Side-chain changes in a minibinder against a DUF4406 domain-containing protein

A phenylalanine, flanked by leucines on one helix, marked the middle of the site on this DUF4406 domain-containing protein. Around it lay more hydrophobic side chains and a rim rich in arginine. Nothing was measured in a lab: the structures were predicted, and each effect was judged from the computed interface.

Target sequence: MRNKKTRKARVYISGPMSGRTKKDYMLHFHRIEQLIRESDEQPVNPTRMWGILQPLFERIPYKYQVILDCLFLASCDEICLLKGHESSRGCALEKEVARWLNLRFCYE

Starting binder sequence: SKKKTKEEKAEIKAEARAEAEFIVKAREEYLEEVMDDEDDPEFKKNYLKFARDNFYAVLVAAYEAEDDEEAEEAFKKIKKNIKKKIKKFLKENQ

A model of the two together, with the target as the first chain:
């Protein structure tokens, strides 16, 4: 049996959060998440993937939080970079990891 | 006055490991659920092992660090090690 065409591409959403309100960046990530689903692809949205673990996750330094999010990138096929990603330190680390993984780069 | 005792340091490490284990188990369960749609069970199996080991290593390093300097030093080591683990994972699964 072949698996190549039967699984949806997994698309990690990478975008700036620092300097923005939580409501603003969560809405931004949500809009992109919906576009990815409408394209019949599977979004991986770091603003939502920790769920009830969020309080424990937030107790550690931010760069550790970003690299934990980057471990989900290894399950992904693409990284989707939101506007403003070029000045974001979190996105910079995610892009570095995505390059190690040879993911496809897509831009908002 | 004295600073951290041997017992206080051991407690910090034990708490860090307990929290890391809790988070790793919860994330493993999450990944089992969300990756059910994959048609490649060997990739899923290998990814789950990769994720479990690396989540644990990162979380332990993060929670055990007692100050920003320790956290920064540990992070440099973790990032380098994660890079090696990613390269190995890619080689084994491509």
């Amino acid at each position: 049996m072949r698996n190549k065409k039967t699984r949806k591409a997994r698309v990690y959403i990478s975008g700036p959060m620092s300097g923005r309100t939580k409501k603003d960046y969560m809405l931004h990530f949500h809009r992109i998440e919906q576009l990815i689903r409408e394209s019949d692809e599977q979004p991986v949205n770091p603003t939502r993937m920790w769920g009830i673990l969020q309080p424990l996750f937030e107790r550690i330094p931010y760069k550790y939080q970003v690299i934990l999010d980057c471990l989900f990138l290894a399950s992904c096929d693409e990284i989707c970079l939101l506007k403003g990603h070029e000045s974001s330190r979190g996105c910079a680390l995610e892009k570095e990891v995505a390059r190690w993984l040879n993911l496809r780069f897509c831009y908002e | 006055s004295k600073k951290k005792t041997k017992e206080e340091k051991a407690e910090i490490k034990a708490e860090a490991r307990a929290e890391a284990e809790f988070i790793v188990k919860a994330r493993e369960e999450y990944l089992e659920e969300v990756m059910d749609d994959e048609d490649d069970p060997e990739f899923k199996k290998n990814y789950l092992k990769f994720a479990r080991d690396n989540f644990y290593a990162v979380l332990v390093a993060a929670y055990e660090a007692e100050d920003d300097e320790e956290a920064e030093e540990a992070f440099k080591k973790i990032k380098k090690n994660i890079k090696k683990k990613i390269k190995k994972f890619l080689k084994e699964n491509q």

The binder had 94 residues and three helices. Its F55 lay against target W50, L68, L71 and F72, while E19 and E72 formed salt bridges with target R59 and K63, respectively. Residues belong to the binder unless marked as the target's. Each design was made from the working design, the best one up to that point.

With F50→Y, F55→V and E72→D, binding was expected to fall far below that of the starting design. F50 had rested on target L71, F55 on the central hydrophobic patch, and E72 had paired with target K63. The variant could not be placed reliably. Shrinking F55 plausibly left a gap, although its effect was not separated from the other two.

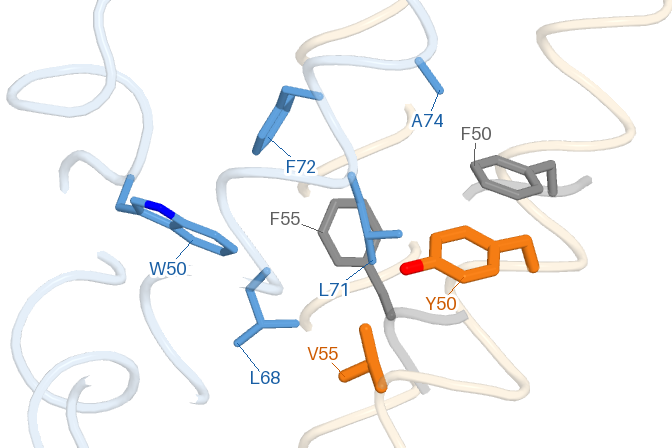
F55→V and F50→Y overlaid on the earlier pose, with old side chains in gray, new ones in orange and target W50, L68, L71 and F72 in blue. The close-ups each come from a single predicted structure, whose polar contacts are dashed; the description keeps to bonds found in a majority of the models.

The E38→F mutant was predicted to bind far less avidly than the working design. E38 sat in a loop with no lasting target contact, and the mutant had no dependable pose, so contacts did not explain the loss. An acid may suit the nearby basic target residues better than an aromatic ring does.

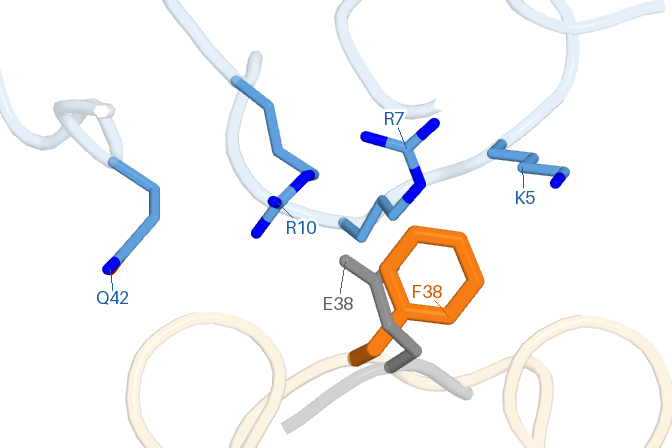
E38→F near target K5, R7, R10 and Q42.

D37→G, Y63→F and E64→L: a better predicted binder, and the new working design. In helix 2, F63 stayed against target I60 but lacked tyrosine's hydrogen bond to the target L56 backbone. G37 grazed target Q42, and position 64 still had no steady partner. Helix 1 traded some packing on target W50 and L53 for contacts with target R37, V44 and R48. A more flexible loop may have allowed this shift, but no mutation was tested alone.

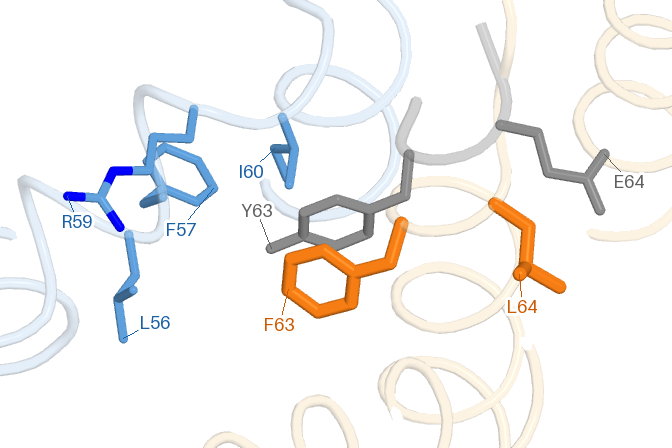
Y63→F and E64→L with target L56, F57, R59 and I60.

Once M35→V, F43→V and N93→A were introduced, binding was expected to drop steeply. M35 had leaned on target R10 and F43 on target R2, which N93 also brushed. No reliable complex emerged. All three replacements were smaller and perhaps could not reach these arginines.

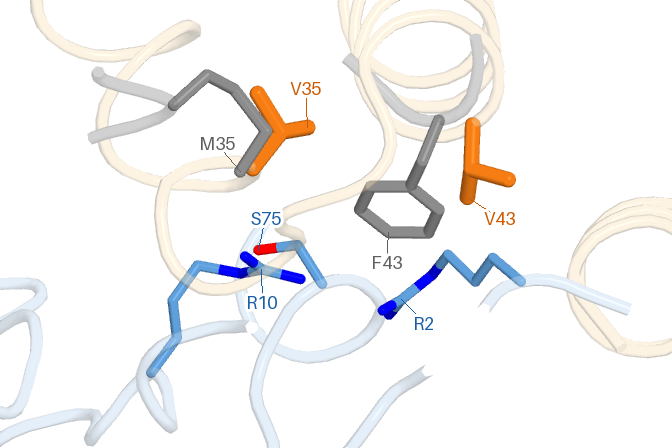
M35→V and F43→V overlaid on the earlier pose, with target R2, R10 and S75.

The Y30→F, F55→P and A71→G mutant was predicted to bind far less avidly. Y30 had hydrogen-bonded to the target N45 backbone, F55 had covered target L68, L71 and F72, and A71 had skimmed target Y64. The new pose was uncertain. Proline probably disrupted helix 2, though the missing hydroxyl or a glycine in helix 3 could also have mattered.

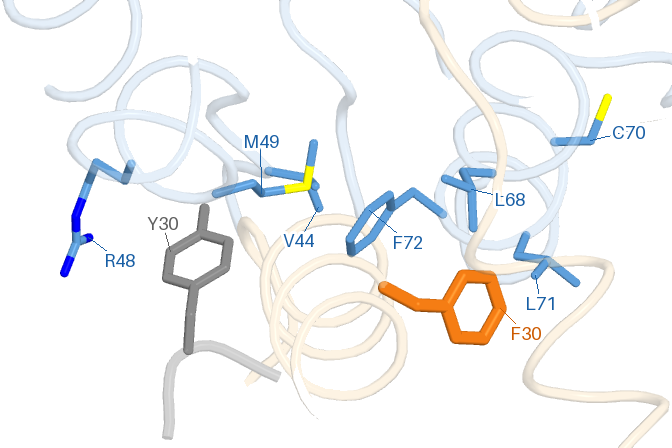
Y30→F overlaid on the earlier pose, with target V44, R48, M49 and F72.

D39→E, Y47→I and F75→G: a much worse binder by prediction. E39 gained a hydrogen bond to target T6, but I47 lost tyrosine's bond to the target L71 backbone. F75 had spanned target K63, Y64 and I67, whereas glycine scarcely reached the latter two. Either loss could have outweighed the gain in the loop.

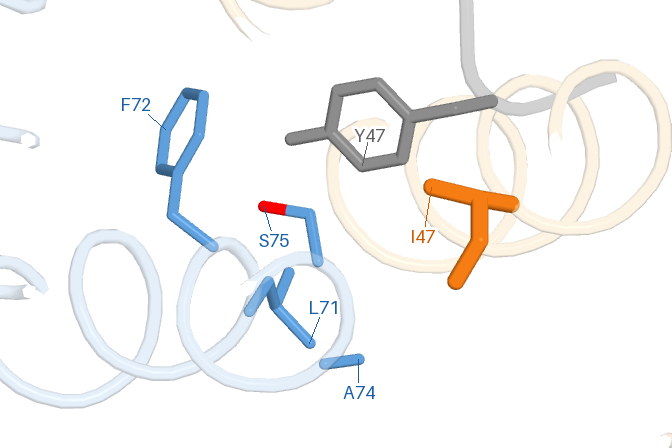
Y47→I with target L71, F72, A74 and S75.

With A61→I, binding was expected to stay about level, and the working design was retained. In helix 2, A61 had only glanced off target Y64, and isoleucine found no steady partner. The extra hydrophobic bulk apparently added little to the interface.

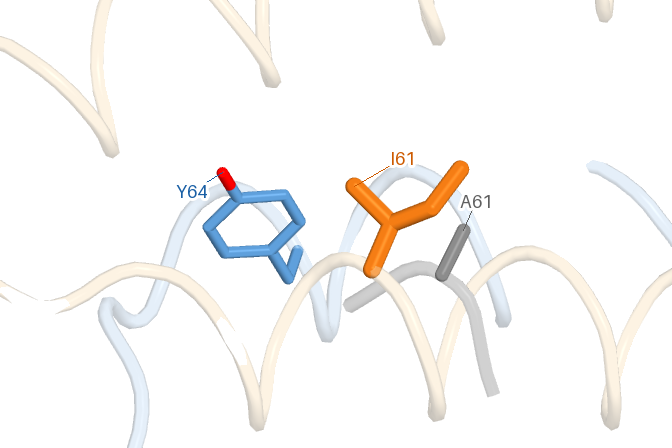
A61→I with target Y64.

The I82→Q mutant was predicted to bind far less avidly than the working design. Both side chains met target I67 from helix 3, but neighboring I86 lost contact with target L71. Elsewhere, one salt bridge was lost and another gained. A polar amide was probably costly to bury against this hydrophobic surface, even though the contact survived.

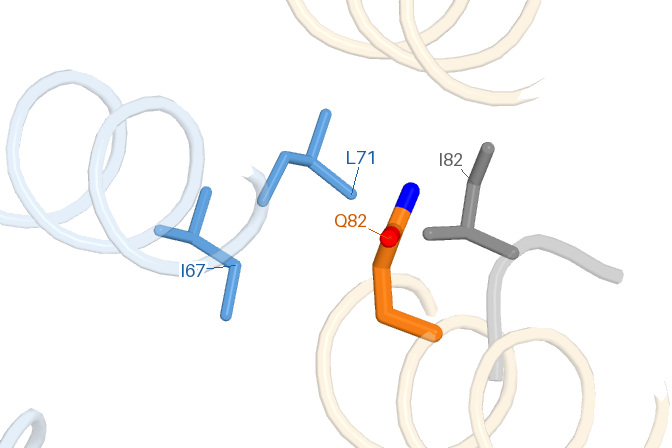
I82→Q with target I67 and L71.

F22→Y, E38→D and F75→I: a far weaker predicted binder. In the working design, F22 brushed target L53 and L56, E38 now formed salt bridges with target R7 and R10, and F75 covered target K63, Y64 and I67. The variant had no trustworthy pose. The shorter acid or the missing ring at 75 may have been responsible.

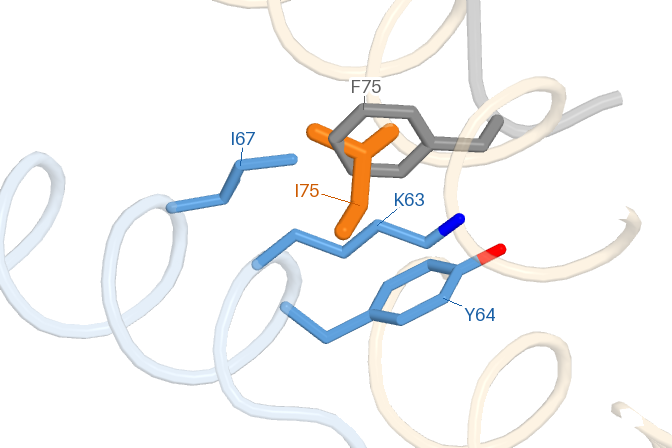
F75→I overlaid on the earlier pose, with target K63, Y64 and I67.

Once F22→Y, Y30→F and E38→K were made, binding was expected to decrease sharply. No pose could be assigned with confidence. Lysine put a positive charge where glutamate had paired with two target arginines, suggesting repulsion. However, F30 also lacked the hydroxyl for bonding to target N45, and Y22 added one near target leucines.

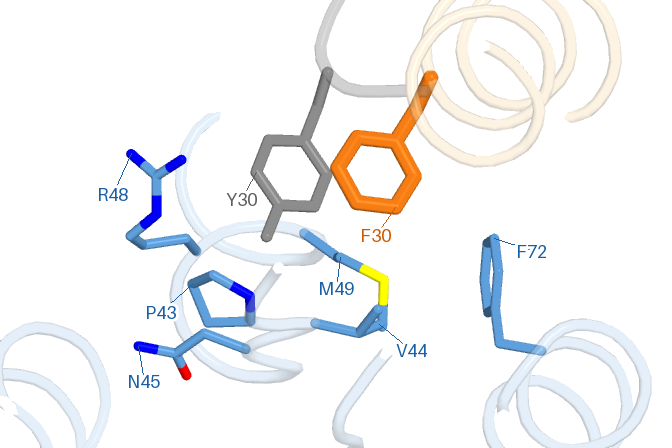
Y30→F with target N45, R48, M49 and F72.

The Y30→T, G37→Y and F75→Q mutant was predicted to bind much less avidly. It removed one ring from target R48 and M49 and another from target Y64 and I67, and added bulk near target Q42. Lost aromatic packing was a plausible cause, but the new contacts could not be established.

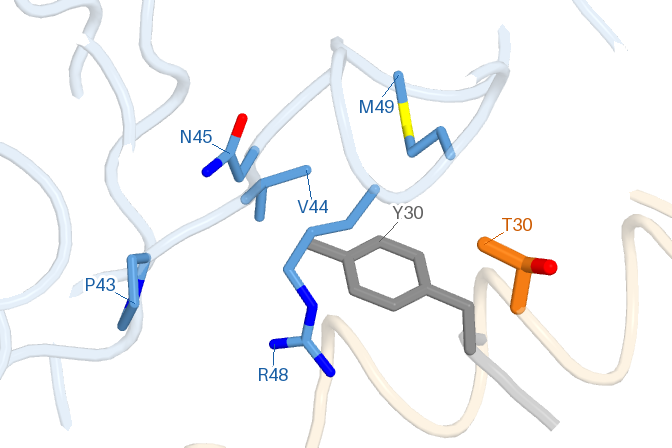
Y30→T overlaid on the earlier pose, with target N45, R48 and M49.

A26→V, V34→Y and D40→S: a far poorer binder as modelled. A26 had lightly touched target L53, V34 had sat against target V44, and D40 against target R2. With no reliable pose for the variant, crowding by the two larger helix 1 residues remained only a possibility.

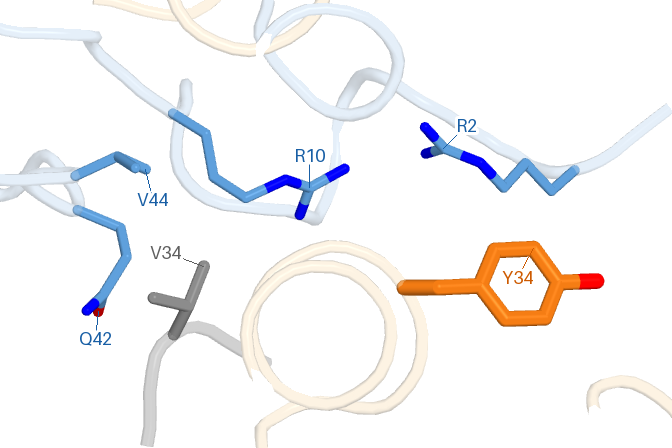
V34→Y overlaid on the earlier pose, with target R10, Q42 and V44.

With L90→I, binding was expected to increase, and this became the working design. Both isomers met target L101 from the end of helix 3. K79 gained contact with target I67, while several contacts disappeared, including that of V34 with target V44. The different branching may have reseated the helix, but the contacts did not clearly explain the gain.

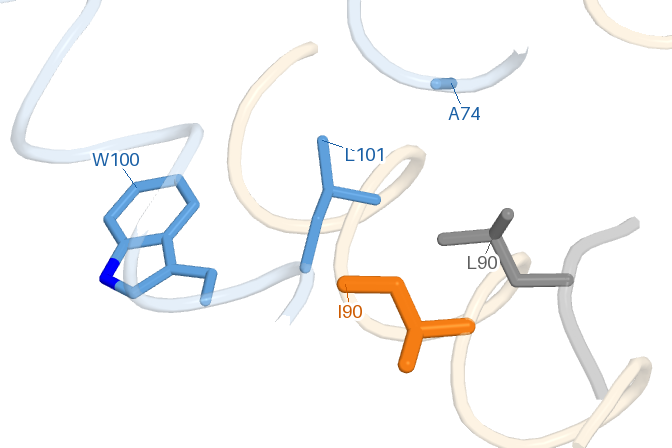
L90→I with target A74, W100 and L101.

The E70→D, F75→Y and K83→N mutant was predicted to bind about as well as the working design, and was not kept. Y75 preserved the packing on target K63, Y64 and I67, suggesting that either ring could serve. N83 stayed against target W100 without lysine's salt bridge to target E96. Position 70 had no steady partner either way.

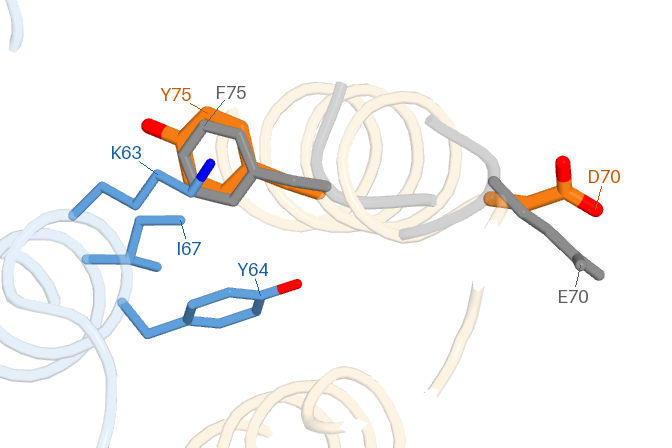
F75→Y and E70→D with target K63, Y64 and I67.

V34→I: a better predicted binder, which was carried forward. This helix 1 residue kept its backbone hydrogen bond to target Q42 and now nestled against target V44 and F72, while F55 gained contact with target M49. One extra carbon probably filled a hydrophobic gap that valine had left open.

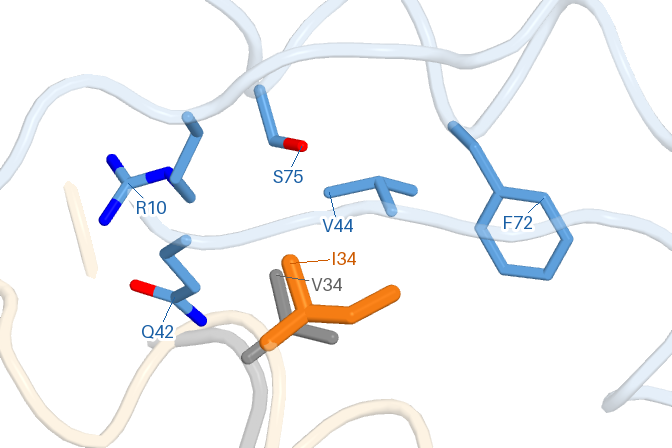
V34→I with target Q42, V44 and F72.

Once E21→K, F43→Y and I90→L were introduced, binding was expected to stay roughly level, and the working design stood. Position 21 remained without a steady contact. Y43 lay against target R2, where F43 had only grazed target R10 and A74. L90 lost target W100 and loosened on target L101, while the binder's loop gained contacts with target T6, R7 and K8. These gains may have offset the return to leucine.

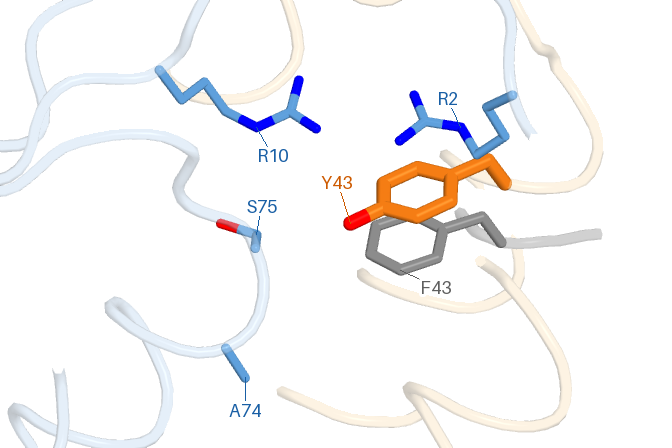
F43→Y with target R2, R10, A74 and S75.

The best design overall carried D37→G, Y63→F, E64→L, L90→I and V34→I. It was predicted to bind far better than the start, with a confidently modelled interface.

Final binder sequence: SKKKTKEEKAEIKAEARAEAEFIVKAREEYLEEIMDGEDDPEFKKNYLKFARDNFYAVLVAAFLAEDDEEAEEAFKKIKKNIKKKIKKFIKENQ

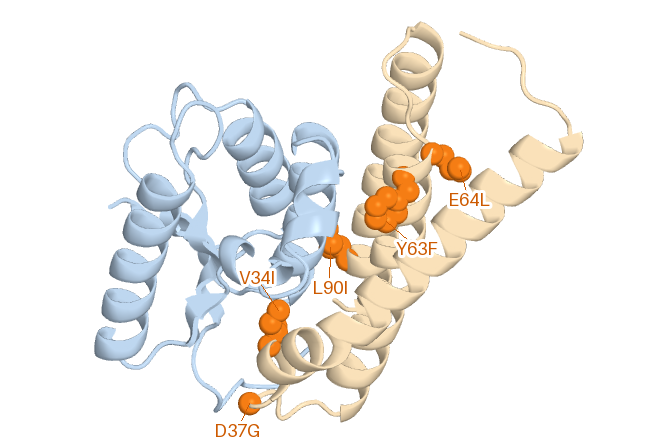
The final complex, with the target in pale blue, the binder in pale orange and side chains that differ from the start as orange spheres.

The predictions favored broad hydrophobic cover of the target helix bearing Y64, I67, L68, L71 and F72. Single mutations supported isoleucine over valine at binder position 34, over glutamine at 82 and over leucine at 90, beside target W100 and L101. Combined mutations pointed, less firmly, to phenylalanine at 55, phenylalanine or tyrosine at 75, and tyrosines at 30 and 47 that both packed against the target and hydrogen-bonded to its backbone.

At the basic rim, the predictions favored glutamate at 38, facing target R7 and R10. The clearest things to avoid were phenylalanine at 38 and a polar amide at 82. Aspartate or lysine at 38, tyrosine at 34, and loss of the ring at 30, 43, 47, 55 or 75 also accompanied much weaker predicted binding, though always alongside other mutations.